# Designing an antibody Fv against a Gfo/Idh/MocA family oxidoreductase

The target is a Gfo/Idh/MocA family oxidoreductase from a Candidatus Bathyarchaeota archaeon.

Target sequence: MNTYRGVIIGCGPRAHDHAVAYRNCKQAEFVTVADIDEGRARNFSEKYGVRYYLNAEEMVEQEKPDIVTIATKEEPRCQLTIMAARYGVMAIVAEKPMASNISEARRMVKV

Starting Fv, with the heavy chain (HC) and light chain (LC) each numbered sequentially: VH: EVQLVESGGGLVQPGGSLRLSCAASGYTIKRLTINWVRQAPGKGLEWVGWIAARTGLTTYAADFKRRFTFSLDTSKSTAYLQMNSLRAEDTAVYYCAKSGDQYEGGSVYFDVWGQGTLVTVSS VL: DIQLTQSPSSLSASVGDRVTITCSASQDIDKDLNWYQQKPGKAPKVLIYFADTLESGVPSRFSGSGSGTDFTLTISSLQPEDFATYYCQQDWNTPWTFGQGTKVEIK

The predicted pose of the binder on its target:
């Protein structure tokens, strides 16, 4: 019995909804979080009892997650989606809207 | 139903050590975050720290992180608080408490508490 | 560390009175404020979390309000079983801290 391993990028207010969704899901859990702001990352880490990173790409590379959840503001969302796709993760969950210059095929990987 | 029961309190001399236990029943301890909160006689509540059983991560309030250590024995469904270099001001009822199962807005509140165990540090 | 200051430190009131307890935070903590009731010799019991959400099983005469730095616990019609000490607790940043408590005595 395997639980899918997720990570959350972005530790702002929206990220809490994603964390709660993971905790209510029987087949998935989130294992780490990342934010460029150490204060936000540490606070989220302490609230949920998970490790944190300050670099999202480093987190994805080290953790090799099945699911990448992108809970950042709109501006970095496109670049983070492209980065996650390069690492071949099983699914990418991103807040709407995604940038129009990303291949629409990647949207099919959503959990 | 989740139930938490503390034990291991007692009388100890200054500079001594004591290990408190928090036994959990009605739930898998591996899904819990166990907080330790103390209350000196006639005083208010003070958070000591927590251990997240999912990851083994610990966080301590600054006053305790050099003298107190949290640990788990999942086979016994029990969390431990090891207290070293005890001082008279550590005299208190010590509670273990779990964080709530639902984190609305990221809330960390304590929904199940044990009844507490008294630690007295006196000559 | 975030300091929480409760007011008043104690009060006496009659059954049926509306009771208001305040909690002031030393910095903006959004709605990351919880309220507990503690009866003598017992562990605390959560009443309200996230400033204004009532815990399951808690009587509706209890309510919470506020955000930022100023928060209020209200008991709309005080009952004899409400004799207790009430604490606020913040969960914005560690260490999680509590207010000093408000003792409510029934006349």
């Amino acid at each position: 019995m395997n639980t899918y391993r997720g990570v959350i990028i972005g530790c702002g207010p929206r990220a809490h909804d994603h964390a709660v969704a993971y905790r209510n899901c029987k087949q998935a859990e989130f294992v780490t979080v990342a934010d460029i702001d150490e204060g936000r990352a540490r606070n989220f880490s302490e609230k949920y009892g998970v490790r944190y990173y300050l670099n999202a790409e480093e987190m994805v590379e080290q953790e090799k997650p099945d699911i990448v959840t992108i809970a950042t503001k709109e501006e970095p969302r496109c670049q983070l989606t492209i980065m996650a796709a390069r690492y071949g993760v099983m699914a990418i969950v991103a807040e709407k809207p995604m940038a129009s210059n990303i291949s629409e095929a990647r949207r099919m990987v959503k959990v | 139903e989740v139930q938490l029961v503390e034990s291991g309190g007692g009388l100890v001399q200054p500079g001594g050590s004591l290990r408190l236990s928090c036994a959990a029943s009605g739930y898998t301890i591996k899904r819990l975050t166990i907080n330790w909160v103390r209350q000196a006689p006639g005083k208010g509540l003070e958070w000591v720290g927590w251990i997240a059983a999912r990851t083994g991560l610990t966080t301590y309030a600054a006053d305790f992180k050099r003298r107190f250590t949290f640990s788990l024995d999942t086979s016994k469904s029990t969390a431990y608080l090891q207290m070293n270099s005890l001082r008279a001001e550590d005299t208190a009822v010590y509670y273990c408490a779990k964080s709530g199962d639902q984190y609305e807005g990221g809330s960390v509140y304590f929904d199940v508490w044990g009844q507490g165990t008294l630690v007295t540090v006196s000559s | 560390d975030i300091q929480l200051t409760q007011s008043p430190s104690s009060l006496s009131a009659s059954v049926g009175d509306r009771v208001t307890i305040t909690c002031s935070a030393s910095q903006d903590i959004d709605k990351d404020l919880n309220w507990y009731q503690q009866k003598p010799g017992k562990a605390p019991k959560v009443l309200i979390y996230f400033a204004d959400t009532l815990e399951s099983g808690v009587p509706s005469r209890f309510s919470g309000s506020g955000s930022g730095t100023d928060f209020t616990l209200t008991i709309s019609s005080l009952q004899p079983e409400d004799f207790a000490t009430y604490y606020c607790q913040q969960d914005w940043n560690t260490p999680w801290t509590f207010g000093q408590g408000t003792k409510v005595e029934i006349k």

All structures and binding effects described here are computed predictions, not measurements.

## Trial 1: HC Leu57 and HC Gly105

Mutating HC Leu57 to Ile and HC Gly105 to Val is predicted to be severely damaging relative to the starting design, which remains the reference. In that design, HC Leu57 in CDR-H2 packs against target Val50 and Arg51, and HC Gly105 in CDR-H3 grazes target His16 and Lys47. The variant cannot be placed reliably on the target. Both new residues branch close to the backbone and may crowd their sites, but their effects cannot be separated.

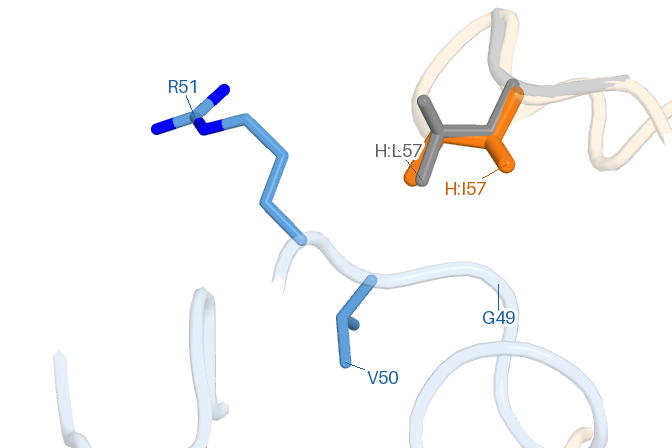
HC Leu57 to Ile, overlaid on the reference pose near target Gly49, Val50 and Arg51, with the old side chain gray, the new one orange and target residues blue. Dashes in these pictures mark polar contacts in a single prediction; the text goes by what most predictions agree on, which may be fewer bonds.

## Trial 2: HC Ser99 and LC Asp32

For HC Ser99 to Asn with LC Asp32 to Tyr, the predicted effect is positive. LC Asp32 in CDR-L1 forms a salt bridge with target Lys47, whereas Tyr only brushes Lys47 and His16. HC Asn99 comes lightly against Lys47, where Ser has no stable contact, and the HC Gly105 backbone gains a hydrogen bond to target His16.

The salt bridge is evidently dispensable here, and the benefit may come from a small adjustment of CDR-H3. Both mutations are carried into the new reference.

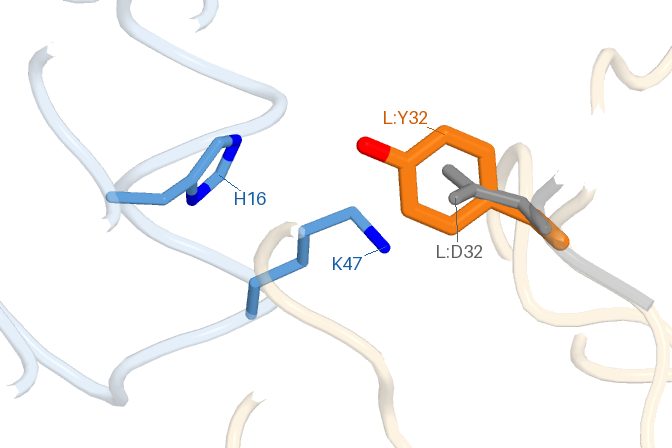
LC Asp32 to Tyr, with target His16 and Lys47.

## Trial 3: HC Arg54 and LC Thr94

Changing HC Arg54 to Leu and LC Thr94 to Arg is predicted to be highly damaging. HC Arg54 in CDR-H2 makes a salt bridge with target Glu29 and lies against the like-charged Arg23. LC Thr94 in CDR-L3 both packs on and hydrogen-bonds to target Glu46.

No dependable binding mode emerges for the variant. Leu cannot form the salt bridge, and Arg, although its charge complements Glu46, may be too long for the space Thr occupies. The reference is unchanged.

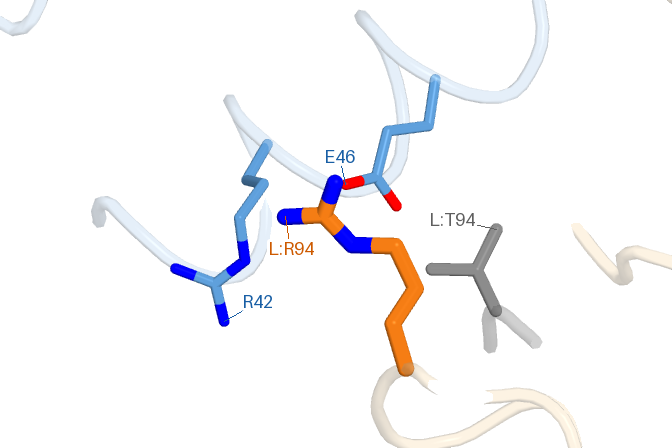
LC Thr94 to Arg, with target Arg42 and Glu46.

## Trial 4: HC Thr55 and HC Leu57

The pair HC Thr55 to Trp and HC Leu57 to Glu has a strongly negative predicted effect. In the reference, HC Thr55 sits on target Gly49 and hydrogen-bonds to its backbone, next to the HC Leu57 contact with Val50 and Arg51.

The variant's position on the target is uncertain. Trp probably cannot reproduce the close fit of a small hydroxyl side chain, and Glu puts a charge beside nonpolar Val50, even if Arg51 offers a possible partner. Neither mutation is kept.

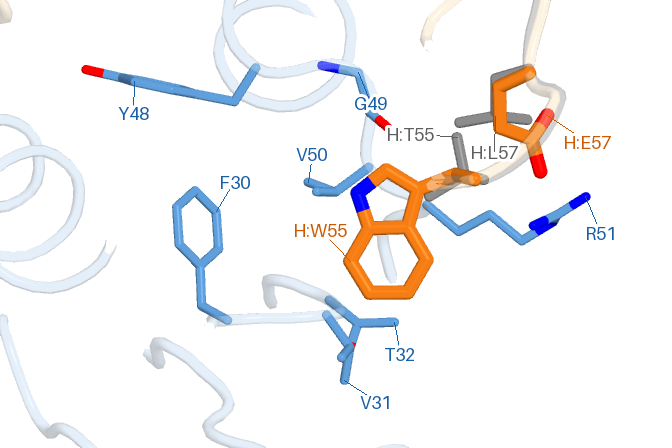
HC Thr55 to Trp and HC Leu57 to Glu, overlaid on the reference pose near target Gly49, Val50 and Arg51.

## Trial 5: HC Leu57 and LC Asn93

HC Leu57 to Ile, combined with LC Asn93 to Lys, is predicted to be damaging. HC Ile57 still packs against target Val50 and Arg51 and adds Gly49. In CDR-L3, LC Lys93 gives up the hydrogen bond from Asn to target Asn43 and hardly reaches that residue.

Elsewhere, HC Trp50 and LC Trp96 gain packing on target Lys47, and HC Arg54 leaves the like-charged Arg23. However, HC Tyr103 loses its packing on Tyr48 and HC Gly105 its bond to His16, and these losses may outweigh the gains. The reference stands. Because this variant does dock, Ile57 alone may not explain trial 1.

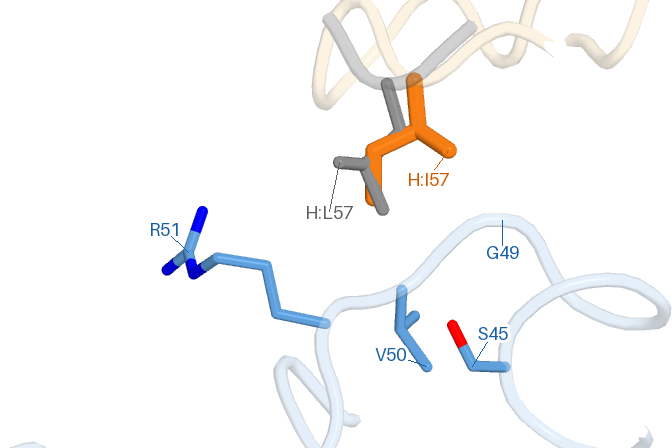
HC Leu57 to Ile, with target Ser45, Gly49, Val50 and Arg51.

## Trial 6: HC Arg54 and HC Tyr103

With HC Arg54 to Asp and HC Tyr103 to Asp, the predicted effect is sharply negative. The reference pairs HC Arg54 with target Glu29, while HC Tyr103 in CDR-H3 rests on Val20 and Tyr48 and hydrogen-bonds to Arg23.

The variant yields no trustworthy complex and is dropped. Asp54 would face Glu29 with the same charge, and Asp103 lacks a ring to cover the nonpolar surface. Any attraction to Arg23 apparently fails to compensate.

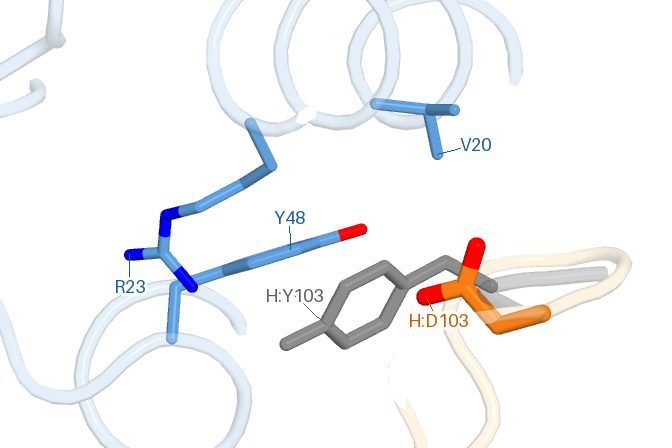
HC Tyr103 to Asp, overlaid on the reference pose near target Val20, Arg23 and Tyr48.

## Trial 7: HC Leu57 and LC Thr94

Replacing HC Leu57 with Trp and LC Thr94 with Tyr is predicted to be very damaging. The original residues contact target Val50 and Arg51, and target Glu46, respectively. With large rings at both sites, the Fv finds no convincing pose. Crowding is a plausible cause, although either site could be responsible. The reference stays as it is.

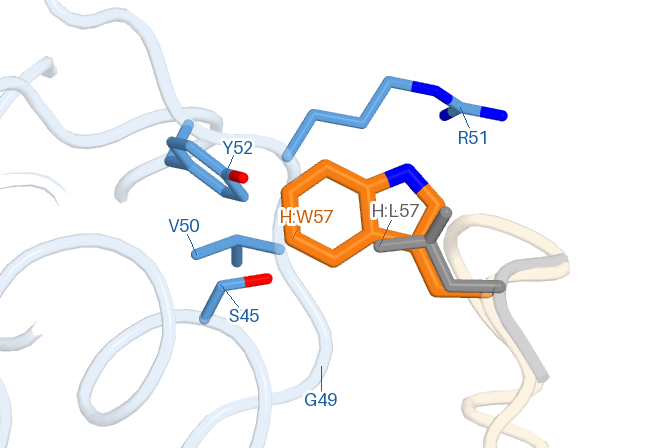
HC Leu57 to Trp, overlaid on the reference pose near target Gly49, Val50, Arg51 and Tyr52.

## Trial 8: HC Gly106 and HC Val108

Together, HC Gly106 to Trp and HC Val108 to Asp have a large negative predicted effect. Both CDR-H3 residues engage target Lys47, Gly106 through a backbone hydrogen bond and Val108 through packing.

The variant has no well-defined pose and is set aside. Glycine probably lets the loop approach more closely than Trp could. Asp might pair with the lysine's amine, but it is a poor substitute for nonpolar contact with the rest of that side chain.

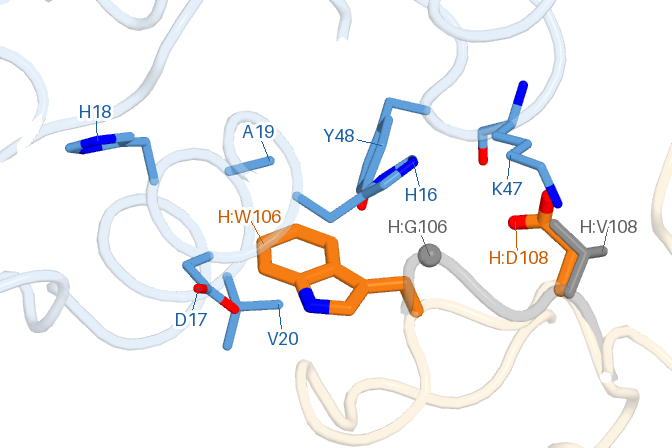
HC Gly106 to Trp and HC Val108 to Asp, overlaid on the reference pose near target His16, Val20, Lys47 and Tyr48.

## Trial 9: HC Thr33 and HC Gly105

Mutating HC Thr33 to Ile and HC Gly105 to Pro is predicted to be advantageous. In CDR-H1, Thr33 has no lasting target contact, whereas Ile packs against target Tyr48. HC Pro105 replaces the backbone hydrogen bond to target His16 with packing on that residue.

HC Trp50 also gains a hydrogen bond to the Glu46 backbone, LC Trp96 packs on Lys47, and HC Arg54 moves away from Arg23. The costs are HC Tyr103's packing on Val20 and a salt bridge from LC Asp91 to Lys47. Added nonpolar contact, and perhaps a stiffer CDR-H3, could explain the gain. This variant becomes the reference.

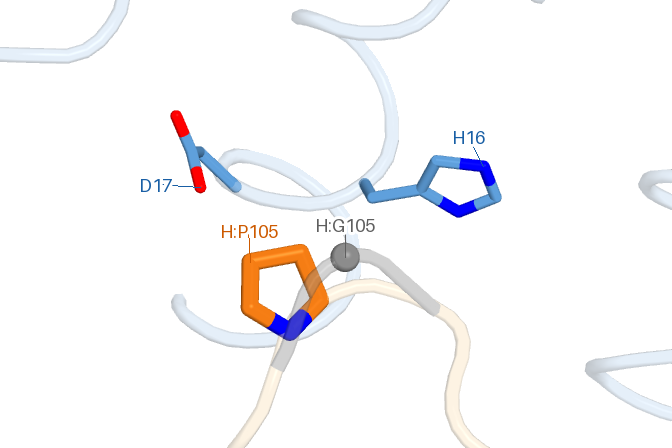
HC Gly105 to Pro, with target His16 and Asp17.

## Trial 10: HC Arg54 and HC Leu57

For HC Arg54 to Ala with HC Leu57 to Thr, the predicted effect is strongly negative. Ala54 makes no stable contact, forfeiting the salt bridge to target Glu29 and a hydrogen bond to the Phe30 backbone. Thr57 merely skims Gly49, Val50 and Arg51.

HC Trp50's bond to Glu46 and LC Trp96's packing on Lys47 also disappear, while HC Arg31 gains a bond to the Cys25 backbone and HC Tyr103 returns to Val20. The shorter side chains seem to loosen the hold of CDR-H2, and the reference is retained.

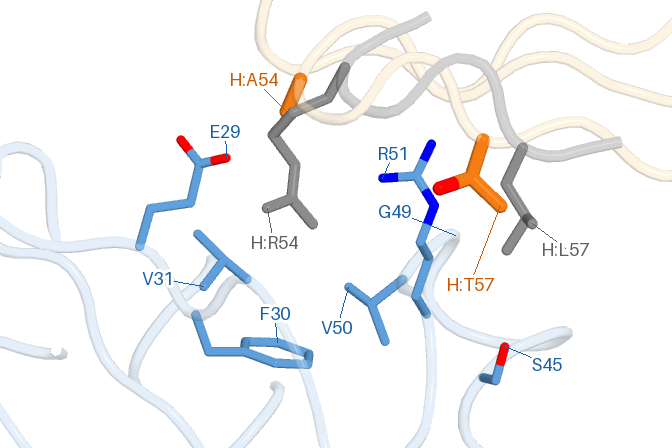
HC Leu57 to Thr and HC Arg54 to Ala, with target Glu29, Phe30, Val50 and Arg51.

## Trial 11: HC Leu57 and LC Asn93

The combination of HC Leu57 to Phe and LC Asn93 to Phe is predicted to be severely damaging. HC Phe57 packs on target Gly49 and Val50 but loses Arg51. LC Phe93 trades the hydrogen bond to target Asn43 for packing on Gly39 and Asn43.

LC Asp91 regains its salt bridge to Lys47, but the contacts of HC Trp50 with the Glu46 backbone and LC Trp96 with Lys47 are lost. The rings may shift the Fv, though the contacts do not fully explain so large a drop. Neither mutation is carried forward.

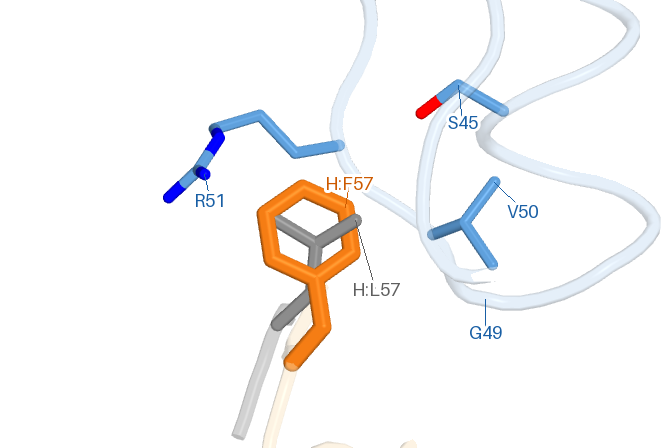
HC Leu57 to Phe, with target Ser45, Gly49, Val50 and Arg51.

## Trial 12: HC Tyr103 and HC Gly106

Changing HC Tyr103 to Lys and HC Gly106 to Ser has a heavily negative predicted effect. Position 103 is marginal both before and after, with Tyr grazing target Arg23 and Lys grazing Val20. HC Gly106 makes backbone hydrogen bonds to target Lys47 and Tyr48, whereas Ser packs on His16 and bonds only to Tyr48.

HC Gln102 gains packing on Tyr48 and LC Asp91 a salt bridge to Lys47, but LC Trp96 leaves Lys47 and HC Glu104 approaches the like-charged Asp17. This suggests that CDR-H3 rearranges unfavorably, possibly because position 106 has little room for a side chain. The reference holds.

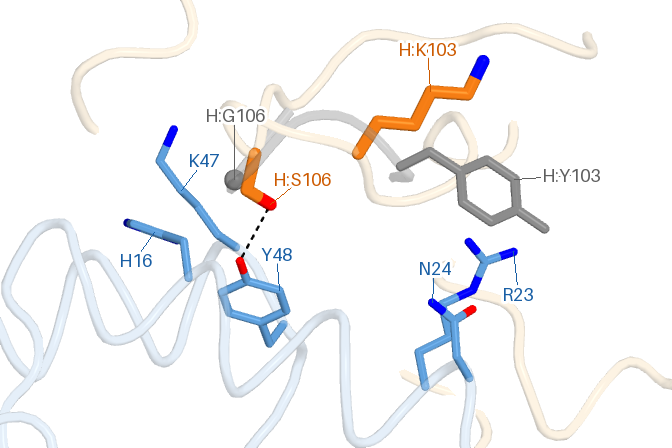
HC Gly106 to Ser and HC Tyr103 to Lys, with target His16, Arg23, Lys47 and Tyr48.

## Trial 13: HC Thr59 and HC Tyr103

HC Thr59 to Ile with HC Tyr103 to Asn is predicted to be tolerated, with essentially no change. In CDR-H2, Ile59 turns a faint contact with target Glu46 into packing, while HC Asn103 loses the slight contact of Tyr with Arg23. Either both mutations matter little or they cancel. The tyrosine does not appear essential at this stage, but with no gain the reference is kept.

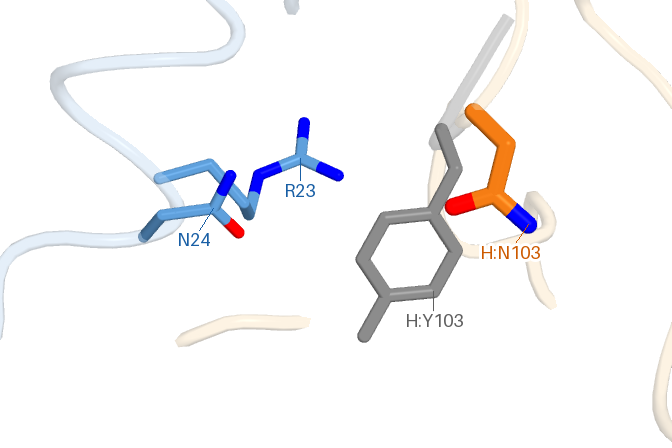
HC Tyr103 to Asn, with target Arg23 and Asn24.

## Trial 14: HC Trp50 and LC Asn93

Mutating HC Trp50 to Gln and LC Asn93 to His is predicted to be advantageous. In CDR-H2, Gln50 preserves the hydrogen bond to the target Glu46 backbone while giving up the packing of Trp on Glu46 and Gly49. LC His93 packs against target Asn43 in place of hydrogen-bonding to it.

HC Thr59 gains a hydrogen bond to Glu46, perhaps because the slimmer Gln leaves room for it. Neither mutation can be credited alone, and both enter the reference.

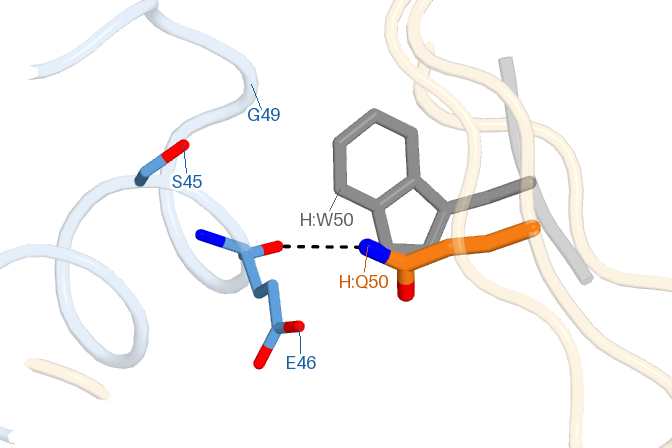
HC Trp50 to Gln, with target Ser45, Glu46 and Gly49.

## What the predictions favor against this target

The best design is the trial 14 variant. It carries HC Thr33 to Ile, Trp50 to Gln, Ser99 to Asn and Gly105 to Pro, plus LC Asp32 to Tyr and Asn93 to His. Its predicted binding is far better than the starting design's, with moderate confidence in the modelled interface.

Final sequence: VH: EVQLVESGGGLVQPGGSLRLSCAASGYTIKRLIINWVRQAPGKGLEWVGQIAARTGLTTYAADFKRRFTFSLDTSKSTAYLQMNSLRAEDTAVYYCAKNGDQYEPGSVYFDVWGQGTLVTVSS VL: DIQLTQSPSSLSASVGDRVTITCSASQDIDKYLNWYQQKPGKAPKVLIYFADTLESGVPSRFSGSGSGTDFTLTISSLQPEDFATYYCQQDWHTPWTFGQGTKVEIK

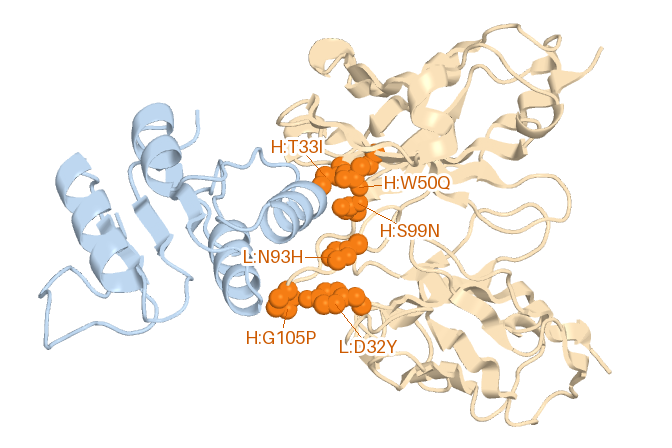
The final complex, with the target pale blue, the binder pale orange and side chains that differ from the start as orange spheres.

Since all mutations come in pairs, preferences at single positions are inferences. The interface centers on the target helix from Asn43 to Tyr48 and the loop that follows. The predictions favor polar partners for Glu46, supplied by HC Gln50, HC Thr59 and LC Thr94. Lys47 is held by packing from HC Val108 and LC Trp96 and by backbone bonds from HC Gly106 and LC Asp91, and added salt bridges to it do not track improvement. Asn43 meets the LC Trp92 backbone and LC His93.

Nonpolar contact is favored at target Tyr48, from HC Ile33, and at His16 and Val20, from HC Pro105. Along the target loops, the preferred residues are small HC Ala52 and Thr55 at Gly49, HC Leu57 on Val50 and Arg51, and positively charged HC Arg54 and Arg31 near Glu29.

The predictions argue against replacing HC Arg54, Leu57 or Gly106, since every variant that does so fares worse. They also disfavor bulky residues at HC Thr55 and LC Thr94, and Lys or Phe at LC position 93.